Interviewer: How does a small helical protein grip a surface where greasy aromatic rings sit among hydroxyls and charges? The target is a peroxiredoxin from Chloroflexota, and the binder has 68 residues.

The target sequence: MTLPPVGQQAPDFTLPGLDDNAVHLQDYRERFHILLAFYPFDFSPICSVQLPGLQEQMARFAELETIVLGISTDSPYSHRAFAAELGLEFPLLSDFFGKEVSEAYGVLRPEGYCERASFIIDKEGIVRYAVVHDIGQVPDVEEIFQILESLKDQ

The starting binder: GLKMTEEDMEEIFAEVKKGVDFGDDDSIKAAIDKIIDAFAEFGEDITEEQAKGDVEYLKQQVRVIANQ

Modelled complex:
């Protein structure tokens, strides 16, 4: 599997979030842009800086009509503990059961965990940004905002 | 194979929770290993890092109960 290229329809999914409600990617169609933030492990040092950094920017994401979704192959139970520890309010989606979403986005490592990767999906379900980051570095969120600002003018 | 469900996970976690002493590093290591082994019986190979996240969930559950 390879990364969905920019300009392609994003692979659809339904994944469990932090509560009993599943998150369906298509439910955001025509209403919101989506930042999908794939990451390797709950409780890792880099994720423990990256995700609170996104949380700090939630007002800015909201202003840009953007929903943030984190994704890893950890269990939904690990996600609940991680979000509680960090005070995260955006969903952490579990791709533990089959890992099919991580595979479809081309970010599933042979070891069974995700690359650190970011995708922006516009309101029409089209991939506008697809980057695999250095797994040992916190991604530069200003690149994300540059793309999102460009979508306002369309 | 048979696909693991959330109910299967809850059963595994309930059993592991009974035996764990979160103040004892050896007990925590044993809990991690029990989770890895139980998941493997369902054909799910998880990393030690992932199992540690599940143990953190159990730890938080015990703390919530103790604080009620």
């Amino acid at each position: 599997m390879t990364l969905p290229p920019v300009g392609q329809q994003a692979p659809d999914f339904t994944l469990p979030g932090l509560d009993d409600n599943a998150v369906h990617l298509q439910d955001y169609r025509e209403r919101f842009h989506i930042l999908l933030a794939f990451y390797p492990f709950d409780f890792s040092p880099i994720c423990s800086v990256q995700l609170p950094g996104l949380q700090e920017q939630m007002a800015r994401f909201a202003e840009l009509e953007t929903i943030v979704l984190g994704i890893s192959t950890d269990s939904p139970y690990s996600h609940r503990a991680f979000a509680a520890e960090l005070g995260l309010e955006f969903p952490l989606l579990s791709d533990f059961f089959g890992k099919e979403v991580s595979e479809a986005y081309g970010v599933l490592r042979p070891e069974g965990y995700c690359e650190r990767a970011s995708f922006i999906i516009d309101k029409e379900g089209i991939v506008r940004y697809a980057v695999v980051h250095d797994i040992g570095q916190v991604p530069d969120v200003e690149e994300i905002f540059q793309i999102l600002e460009s979508l306002k003018d369309q | 194979g048979l696909k693991m469900t959330e109910e299967d996970m809850e059963e595994i976690f309930a059993e592991v929770k009974k035996g764990v002493d979160f103040g004892d590093d050896d007990s925590i290591k044993a809990a991690i290993d029990k989770i890895i082994d139980a998941f493997a019986e369902f054909g799910e190979d998880i990393t030690e890092e992932q199992a540690k996240g599940d143990v953190e969930y159990l730890k938080q559950q015990v703390r919530v109960i103790a604080n009620q």

Designer: It has to cover the rings without stranding polar groups. Every structure and binding effect here is computed, not measured.

Interviewer: Take the binder mutations p.Gly23Asp, p.Glu44Arg, p.Glu56Met and p.Leu58Ile. Glu44 meets target Phe96 and Lys99, Glu56 meets target Phe43, and the others make no steady contact. How would binding shift?

Designer: It is predicted to strengthen, so this becomes the working design. Arg44 gives up the Lys99 salt bridge but lies against target Phe96 and Phe97, hydrogen-bonding to their backbone. Met56 offers Phe43 a greasier neighbour. Either could help, but neither is isolated.

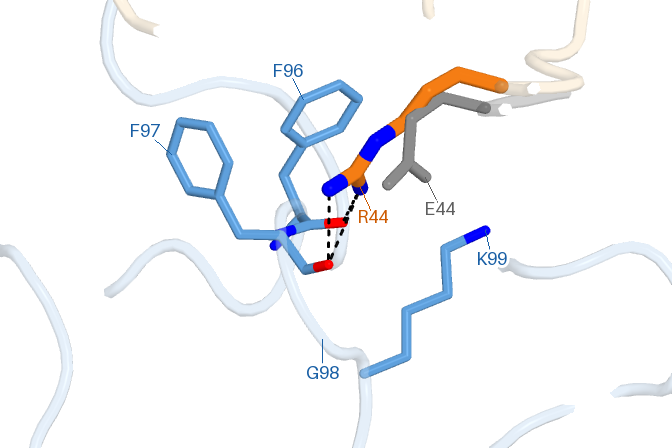
Binder p.Glu44Arg near target Phe96, Phe97 and Lys99, with the old side chain gray, the new orange and target residues blue. Dashes in these pictures mark polar contacts in a single prediction; a bond that most other predictions lack is treated as absent in the text.

Interviewer: Characterise p.Arg44Glu, p.Gln50Ala, p.Asp54Tyr and p.Gln60Ile. The old residues hydrogen-bond to target Phe96 and Phe97, Thr73, Ser75 and Ala81, respectively.

Designer: Very unfavourable in the prediction, with no reliable pose. Disturbing so many hydrogen bonds together probably leaves the binder poorly anchored.

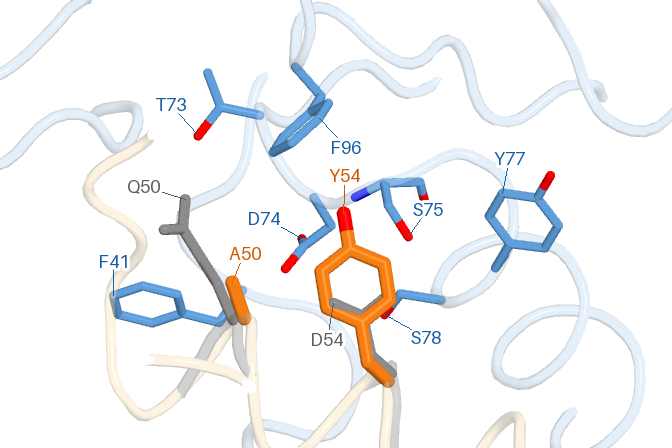
Binder p.Asp54Tyr and p.Gln50Ala overlaid on the earlier pose, near target Phe41, Thr73 and Ser75.

Interviewer: Is a variant with p.Glu10Gln, p.Arg44Leu, p.Asp54Glu and p.Met56Phe a weaker or stronger partner? The originals contact target Tyr77, the Phe96 and Phe97 pair, Ser75 and Phe43, respectively.

Designer: Much weaker, by prediction. Glu54 and Phe56 keep their partners, but Gln10 only grazes Tyr77 and Leu44 loses the backbone bonds. Binder Met4 and Met9 also leave Phe96. These losses seem to outweigh new polar contacts with target Glu85.

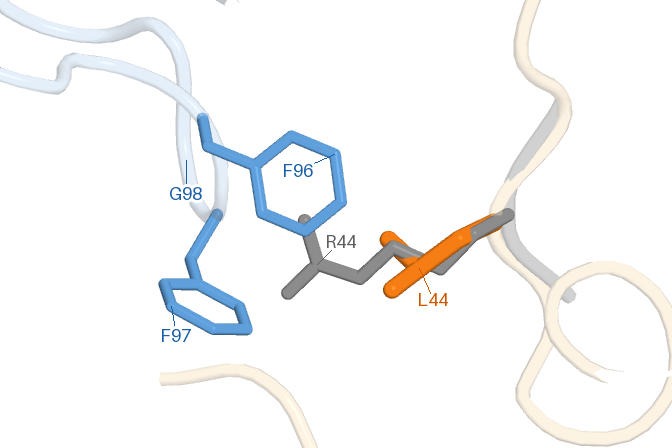
Binder p.Arg44Leu beside target Phe96 and Phe97.

Interviewer: Summarise the consequence of p.Asp45Ser with p.Gly53Asp. Asp45 brushes target Lys99, and Gly53 brushes target Phe43 and Ser78.

Designer: Sharply reduced predicted binding, without a dependable pose. Glycine may let the binder's third helix approach closely, leaving no room for a side chain.

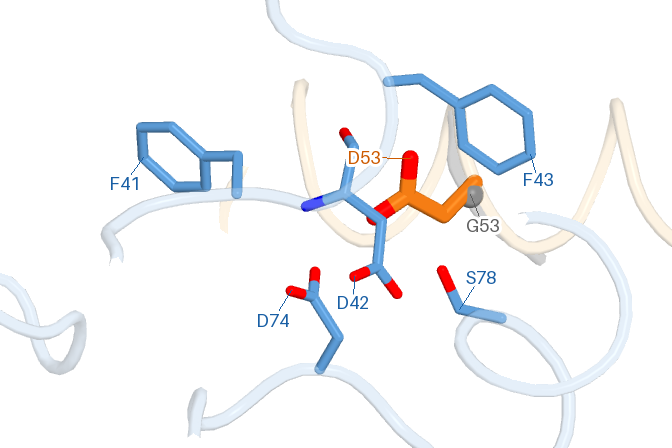
Binder p.Gly53Asp overlaid on the earlier pose, near target Phe43, Asp74 and Ser78.

Interviewer: Gain, loss or no change from p.Gln50Ile and p.Lys52Tyr? Gln50 rests on target Phe41 and bonds to Thr73, while Lys52 has no steady partner.

Designer: A large predicted loss. Tyr52 reaches Phe41, but the pose shifts and Ile50 hardly meets Thr73. Isoleucine cannot replace the amide's hydrogen bonding, which may have fixed the binder's position.

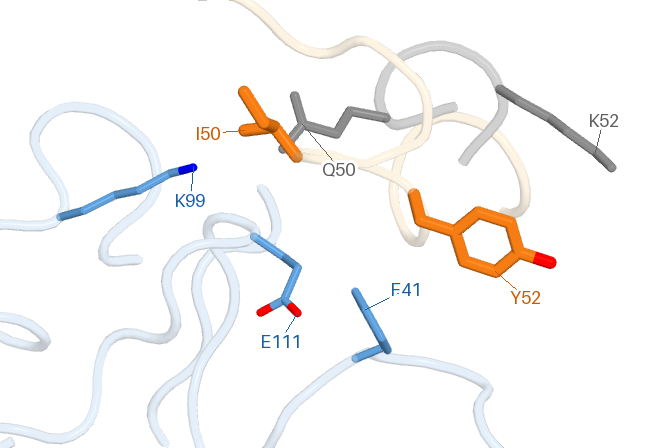
Binder p.Gln50Ile and p.Lys52Tyr near target Phe41, with the old binder overlaid on the new pose.

Interviewer: Do p.Gln50Ala and p.Gly53Lys reduce binding? Again, Gln50 meets target Phe41 and Thr73, and Gly53 skims Phe43 and Ser78.

Designer: Yes, severely in the model, and no credible pose emerges. Both charges have now fared badly at 53, suggesting crowding, though losing Gln50 could suffice here.

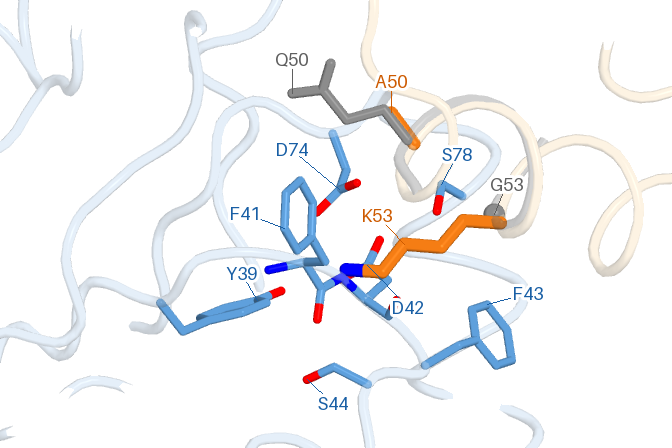
Binder p.Gln50Ala and p.Gly53Lys overlaid on the earlier pose, near target Phe41, Phe43 and Ser78.

Interviewer: How would binding shift with p.Glu10Asn, p.Phe13Tyr, p.Arg44Lys and p.Glu49Asp? Glu10 and Phe13 contact target Tyr77, Arg44 holds Phe96 and Phe97, and Glu49 touches Phe41.

Designer: It is predicted to stay about level, so the working design stands. Asn10 still bonds to Tyr77, Tyr13 and Asp49 keep their packing, and Lys44 bonds to the Phe97 backbone. Similar chemistry seems sufficient, although binder Glu6 loses its Tyr77 bond.

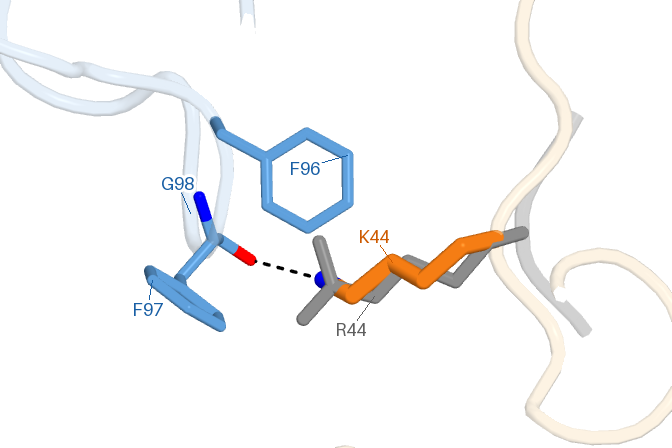
Binder p.Arg44Lys beside target Phe96 and Phe97.

Interviewer: Characterise p.Asp54Gln with p.Tyr57Phe. Asp54 hydrogen-bonds to target Ser75, and Tyr57 lies against target Tyr77.

Designer: Strongly unfavourable as computed, with no trustworthy pose. Ser75 may need a short carboxylate partner, but the missing tyrosine hydroxyl could also matter.

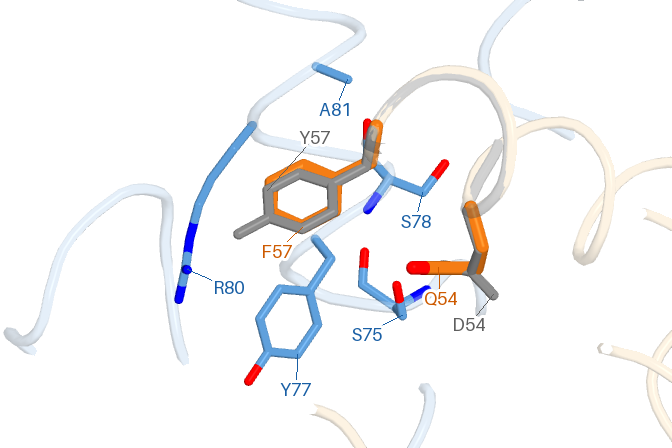
Binder p.Tyr57Phe and p.Asp54Gln overlaid on the earlier pose, near target Ser75 and Tyr77.

Interviewer: Weaker or stronger with p.Glu6Asp, p.Glu10Arg, p.Glu49Ile and p.Asp54Glu? Glu6 and Glu10 bond to target Tyr77, Glu49 touches Phe41, and Asp54 bonds to Ser75.

Designer: Weaker, the prediction says. Those partners remain, and Ile49 adds target Phe43 and Ser44, but binder Gln50 loses a bond to Thr73. Perhaps the longer Glu54 displaces that part of the helix.

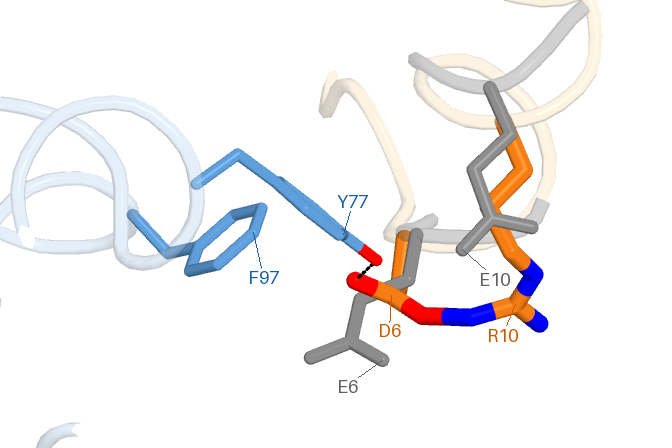
Binder p.Glu6Asp and p.Glu10Arg near target Tyr77 and Phe97.

Interviewer: Summarise p.Glu49Asp with p.Lys52Glu. Glu49 touches target Phe41, and Lys52 has no lasting contact.

Designer: Reduced predicted binding. Asp49 still touches Phe41 and Glu52 finds no partner, so the contacts don't explain it. Asp49 was tolerated earlier, which casts suspicion on the charge reversal.

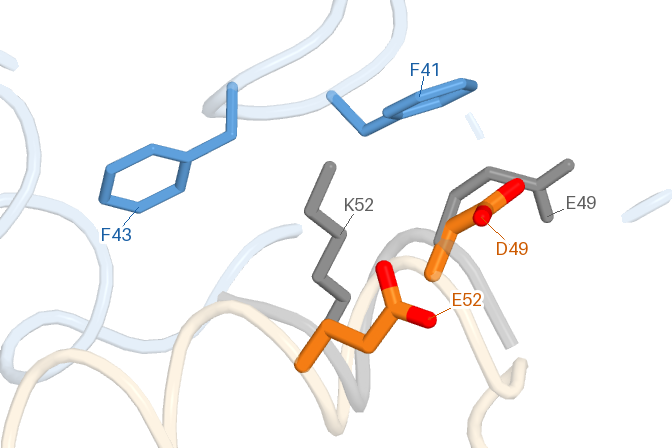
Binder p.Glu49Asp and p.Lys52Glu near target Phe41 and Phe43.

Interviewer: Gain, loss or no change from p.Glu10Ile and p.Arg44Leu? Glu10 bonds to target Tyr77, and Arg44 to the backbone of Phe96 and Phe97.

Designer: A predicted loss. Both replacements lie against the same rings but make no hydrogen bonds there, and binder Glu6 loses its Tyr77 bond too. Hydrophobic contact alone seems a poor substitute.

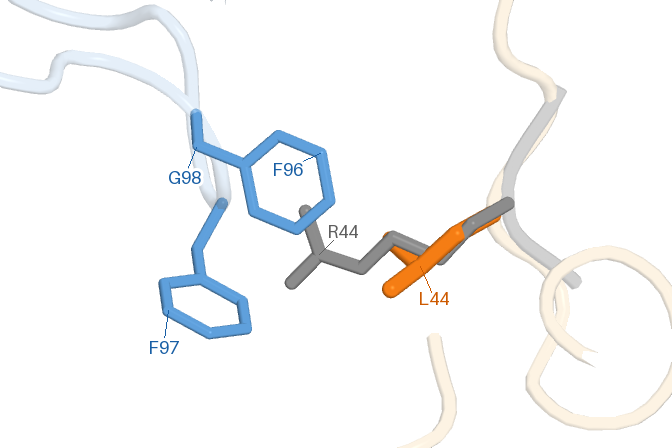
Binder p.Arg44Leu next to target Phe96, Phe97 and Gly98.

Interviewer: Do p.Arg44Phe, p.Thr47Ile, p.Asp54Asn and p.Tyr57Leu reduce binding? Arg44 holds target Phe96 and Phe97, Thr47 grazes Phe41 and Glu111, Asp54 bonds to Ser75, and Tyr57 meets Tyr77.

Designer: Yes, heavily by prediction, leaving the pose uncertain. Losing backbone bonds, a carboxylate and the ring at 57 could each contribute.

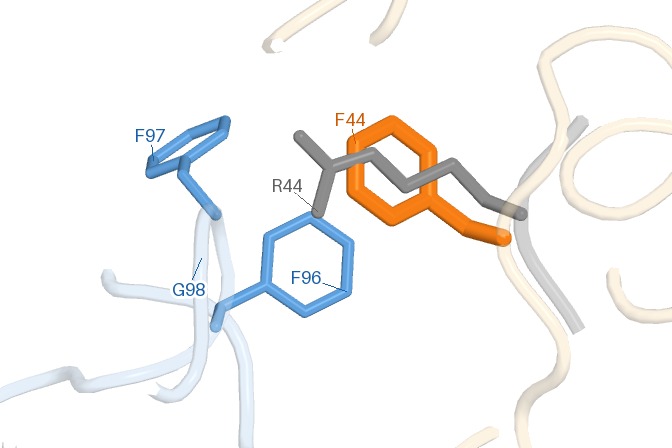
Binder p.Arg44Phe near target Phe96 and Phe97.

Interviewer: How would binding shift with p.Glu6Asp, p.Glu10Ala, p.Lys52Gly and p.Tyr57Glu? Lys52 has no steady partner, and the rest contact target Tyr77.

Designer: It is expected to weaken greatly, and no convincing pose appears. Tyr77 probably loses much of its cradle, and glycine may loosen the helix.

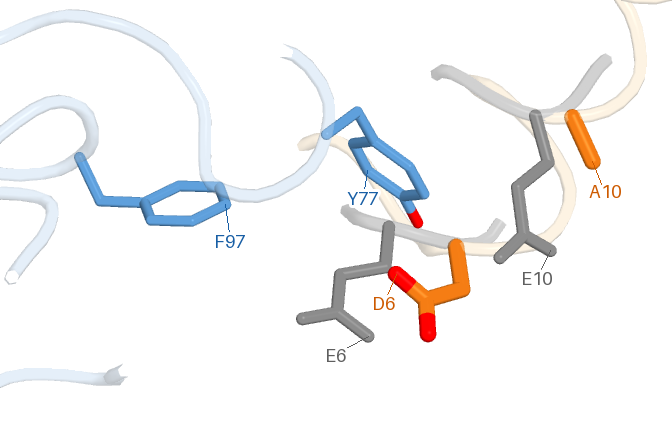
Binder p.Glu6Asp and p.Glu10Ala overlaid on the earlier pose, near target Tyr77 and Phe97.

Interviewer: Characterise p.Thr47Phe with p.Lys52Phe. Thr47 only skims target Phe41 and Glu111, and Lys52 makes no steady contact.

Designer: Favourable: predicted binding improves, and both join the working design. Phe47 settles against target Phe41, Glu111 and Tyr113, and Phe52 against Phe43. The rings probably bury more hydrophobic surface without sacrificing hydrogen bonds, though their shares are unknown.

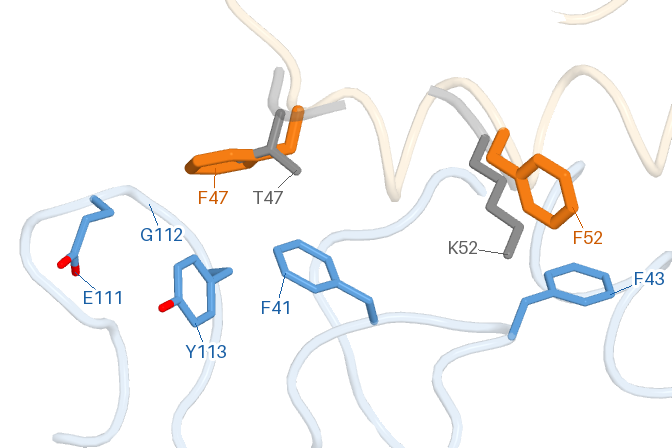
Binder p.Thr47Phe and p.Lys52Phe with target Phe41, Phe43, Glu111 and Tyr113.

Interviewer: Weaker or stronger with p.Arg44Glu, p.Phe52Tyr, p.Met56Lys and p.Gln60Ala? Arg44 holds target Phe96 and Phe97, Phe52 and Met56 cover Phe43, and Gln60 bonds to Ala81.

Designer: Apparently neither in the model, so nothing is adopted. Glu44 keeps only Phe96, and Ala60 loses contact. Tyr52 and Lys56 still cover Phe43, and a salt bridge from Lys56 to target Glu85 may compensate. Arg44 and Gln60 therefore look replaceable here.

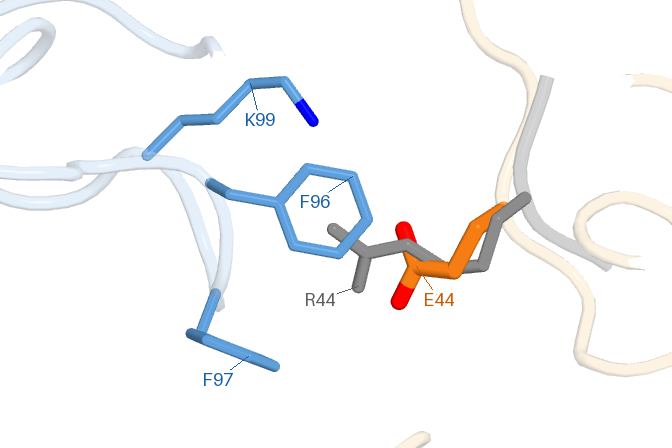
Binder p.Arg44Glu near target Phe96, Phe97 and Lys99.

Interviewer: Summarise p.Glu10Asp with p.Tyr57Phe. Both old residues lie against target Tyr77, and Glu10 also bonds to it.

Designer: Reduced binding, as computed. Asp10 keeps the bond but loses the packing, while Phe57 touches Tyr77 and target Arg80. Less cover at 10 or the absent hydroxyl at 57 could be responsible.

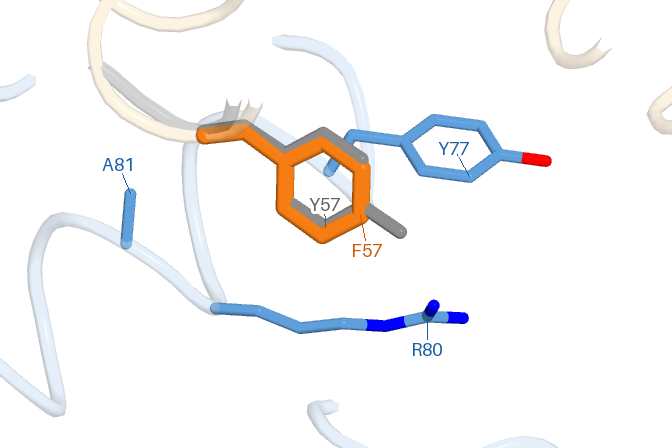
Binder p.Tyr57Phe near target Tyr77, Arg80 and Ala81.

Interviewer: Gain, loss or no change from p.Met9Phe, p.Phe13Asn, p.Phe47Val and p.Tyr57Phe? Met9 spans target Tyr77, Phe96 and Phe97, Phe13 and Tyr57 flank Tyr77, and Phe47 meets Phe41, Glu111 and Tyr113.

Designer: A large predicted loss. Phe9 trades Phe97 for target Ser75, while Asn13 and Val47 scarcely reach their partners. Phe57 adds target Arg80 and Ala81, but that probably cannot repay the lost aromatic packing.

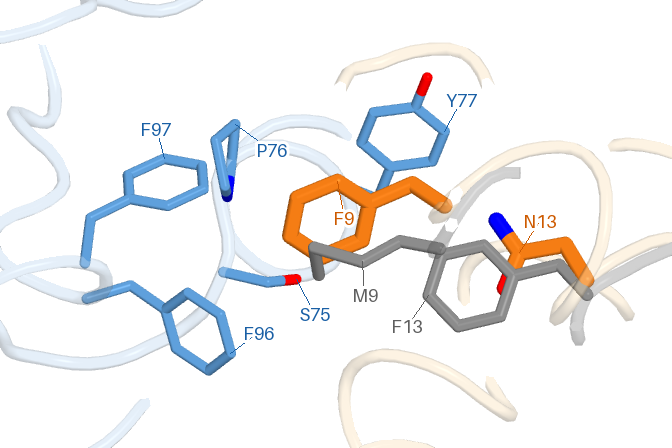
Binder p.Met9Phe and p.Phe13Asn near target Ser75, Tyr77, Phe96 and Phe97.

Interviewer: Do p.Phe13Met and p.Ile46Arg reduce binding? Phe13 rests on target Tyr77, and Ile46 on target Phe96.

Designer: Yes, greatly in the prediction. Met13 still meets Tyr77, but binder Glu6 and Glu10 lose their bonds to it, and Arg46 leaves Phe96. A new salt bridge from binder Asp45 to target Lys99 seems too little compensation.

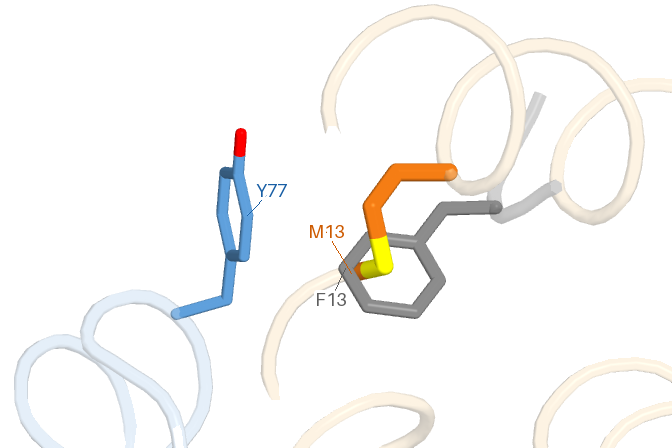
Binder p.Phe13Met beside target Tyr77.

Interviewer: Which design comes out best?

Designer: The one carrying p.Gly23Asp, p.Glu44Arg, p.Thr47Phe, p.Lys52Phe, p.Glu56Met and p.Leu58Ile. Its predicted binding is far better than the starting binder's, with a confidently modelled interface.

Its sequence: GLKMTEEDMEEIFAEVKKGVDFDDDDSIKAAIDKIIDAFAEFGRDIFEEQAFGDVMYIKQQVRVIANQ

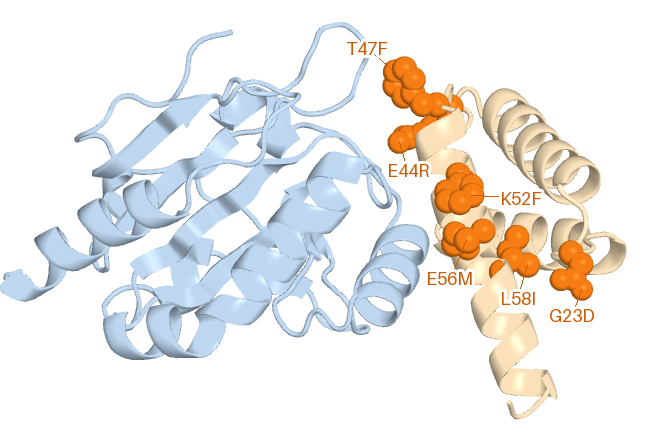
The final complex, with the target pale blue, the binder pale orange and the mutated side chains as orange spheres.

Interviewer: What does this target want from a binder?

Designer: The predictions favour covering its aromatic rings while preserving the hydrogen bonds between them. Target Tyr77 suits rings at binder 13 and 57, preferably tyrosine at 57, plus a side chain at 10 that both packs and bonds. Target Phe96 suits hydrophobic binder residues Met4, Met9, Phe39 and Ile46, with arginine or lysine at 44 able to reach the nearby backbone. Target Phe41, Phe43 and Tyr113 favour aromatics at binder 47 and 52.

In the third helix, the predictions favour keeping Gln50 for target Thr73, Asp54 for target Ser75, and Gly53 for close approach, while 56 and 60 look more forgiving. They discourage charged side chains at 46 or 53 and purely hydrophobic replacements at 10, 44 or 50. Because the mutations come in groups, each single-position preference remains an inference.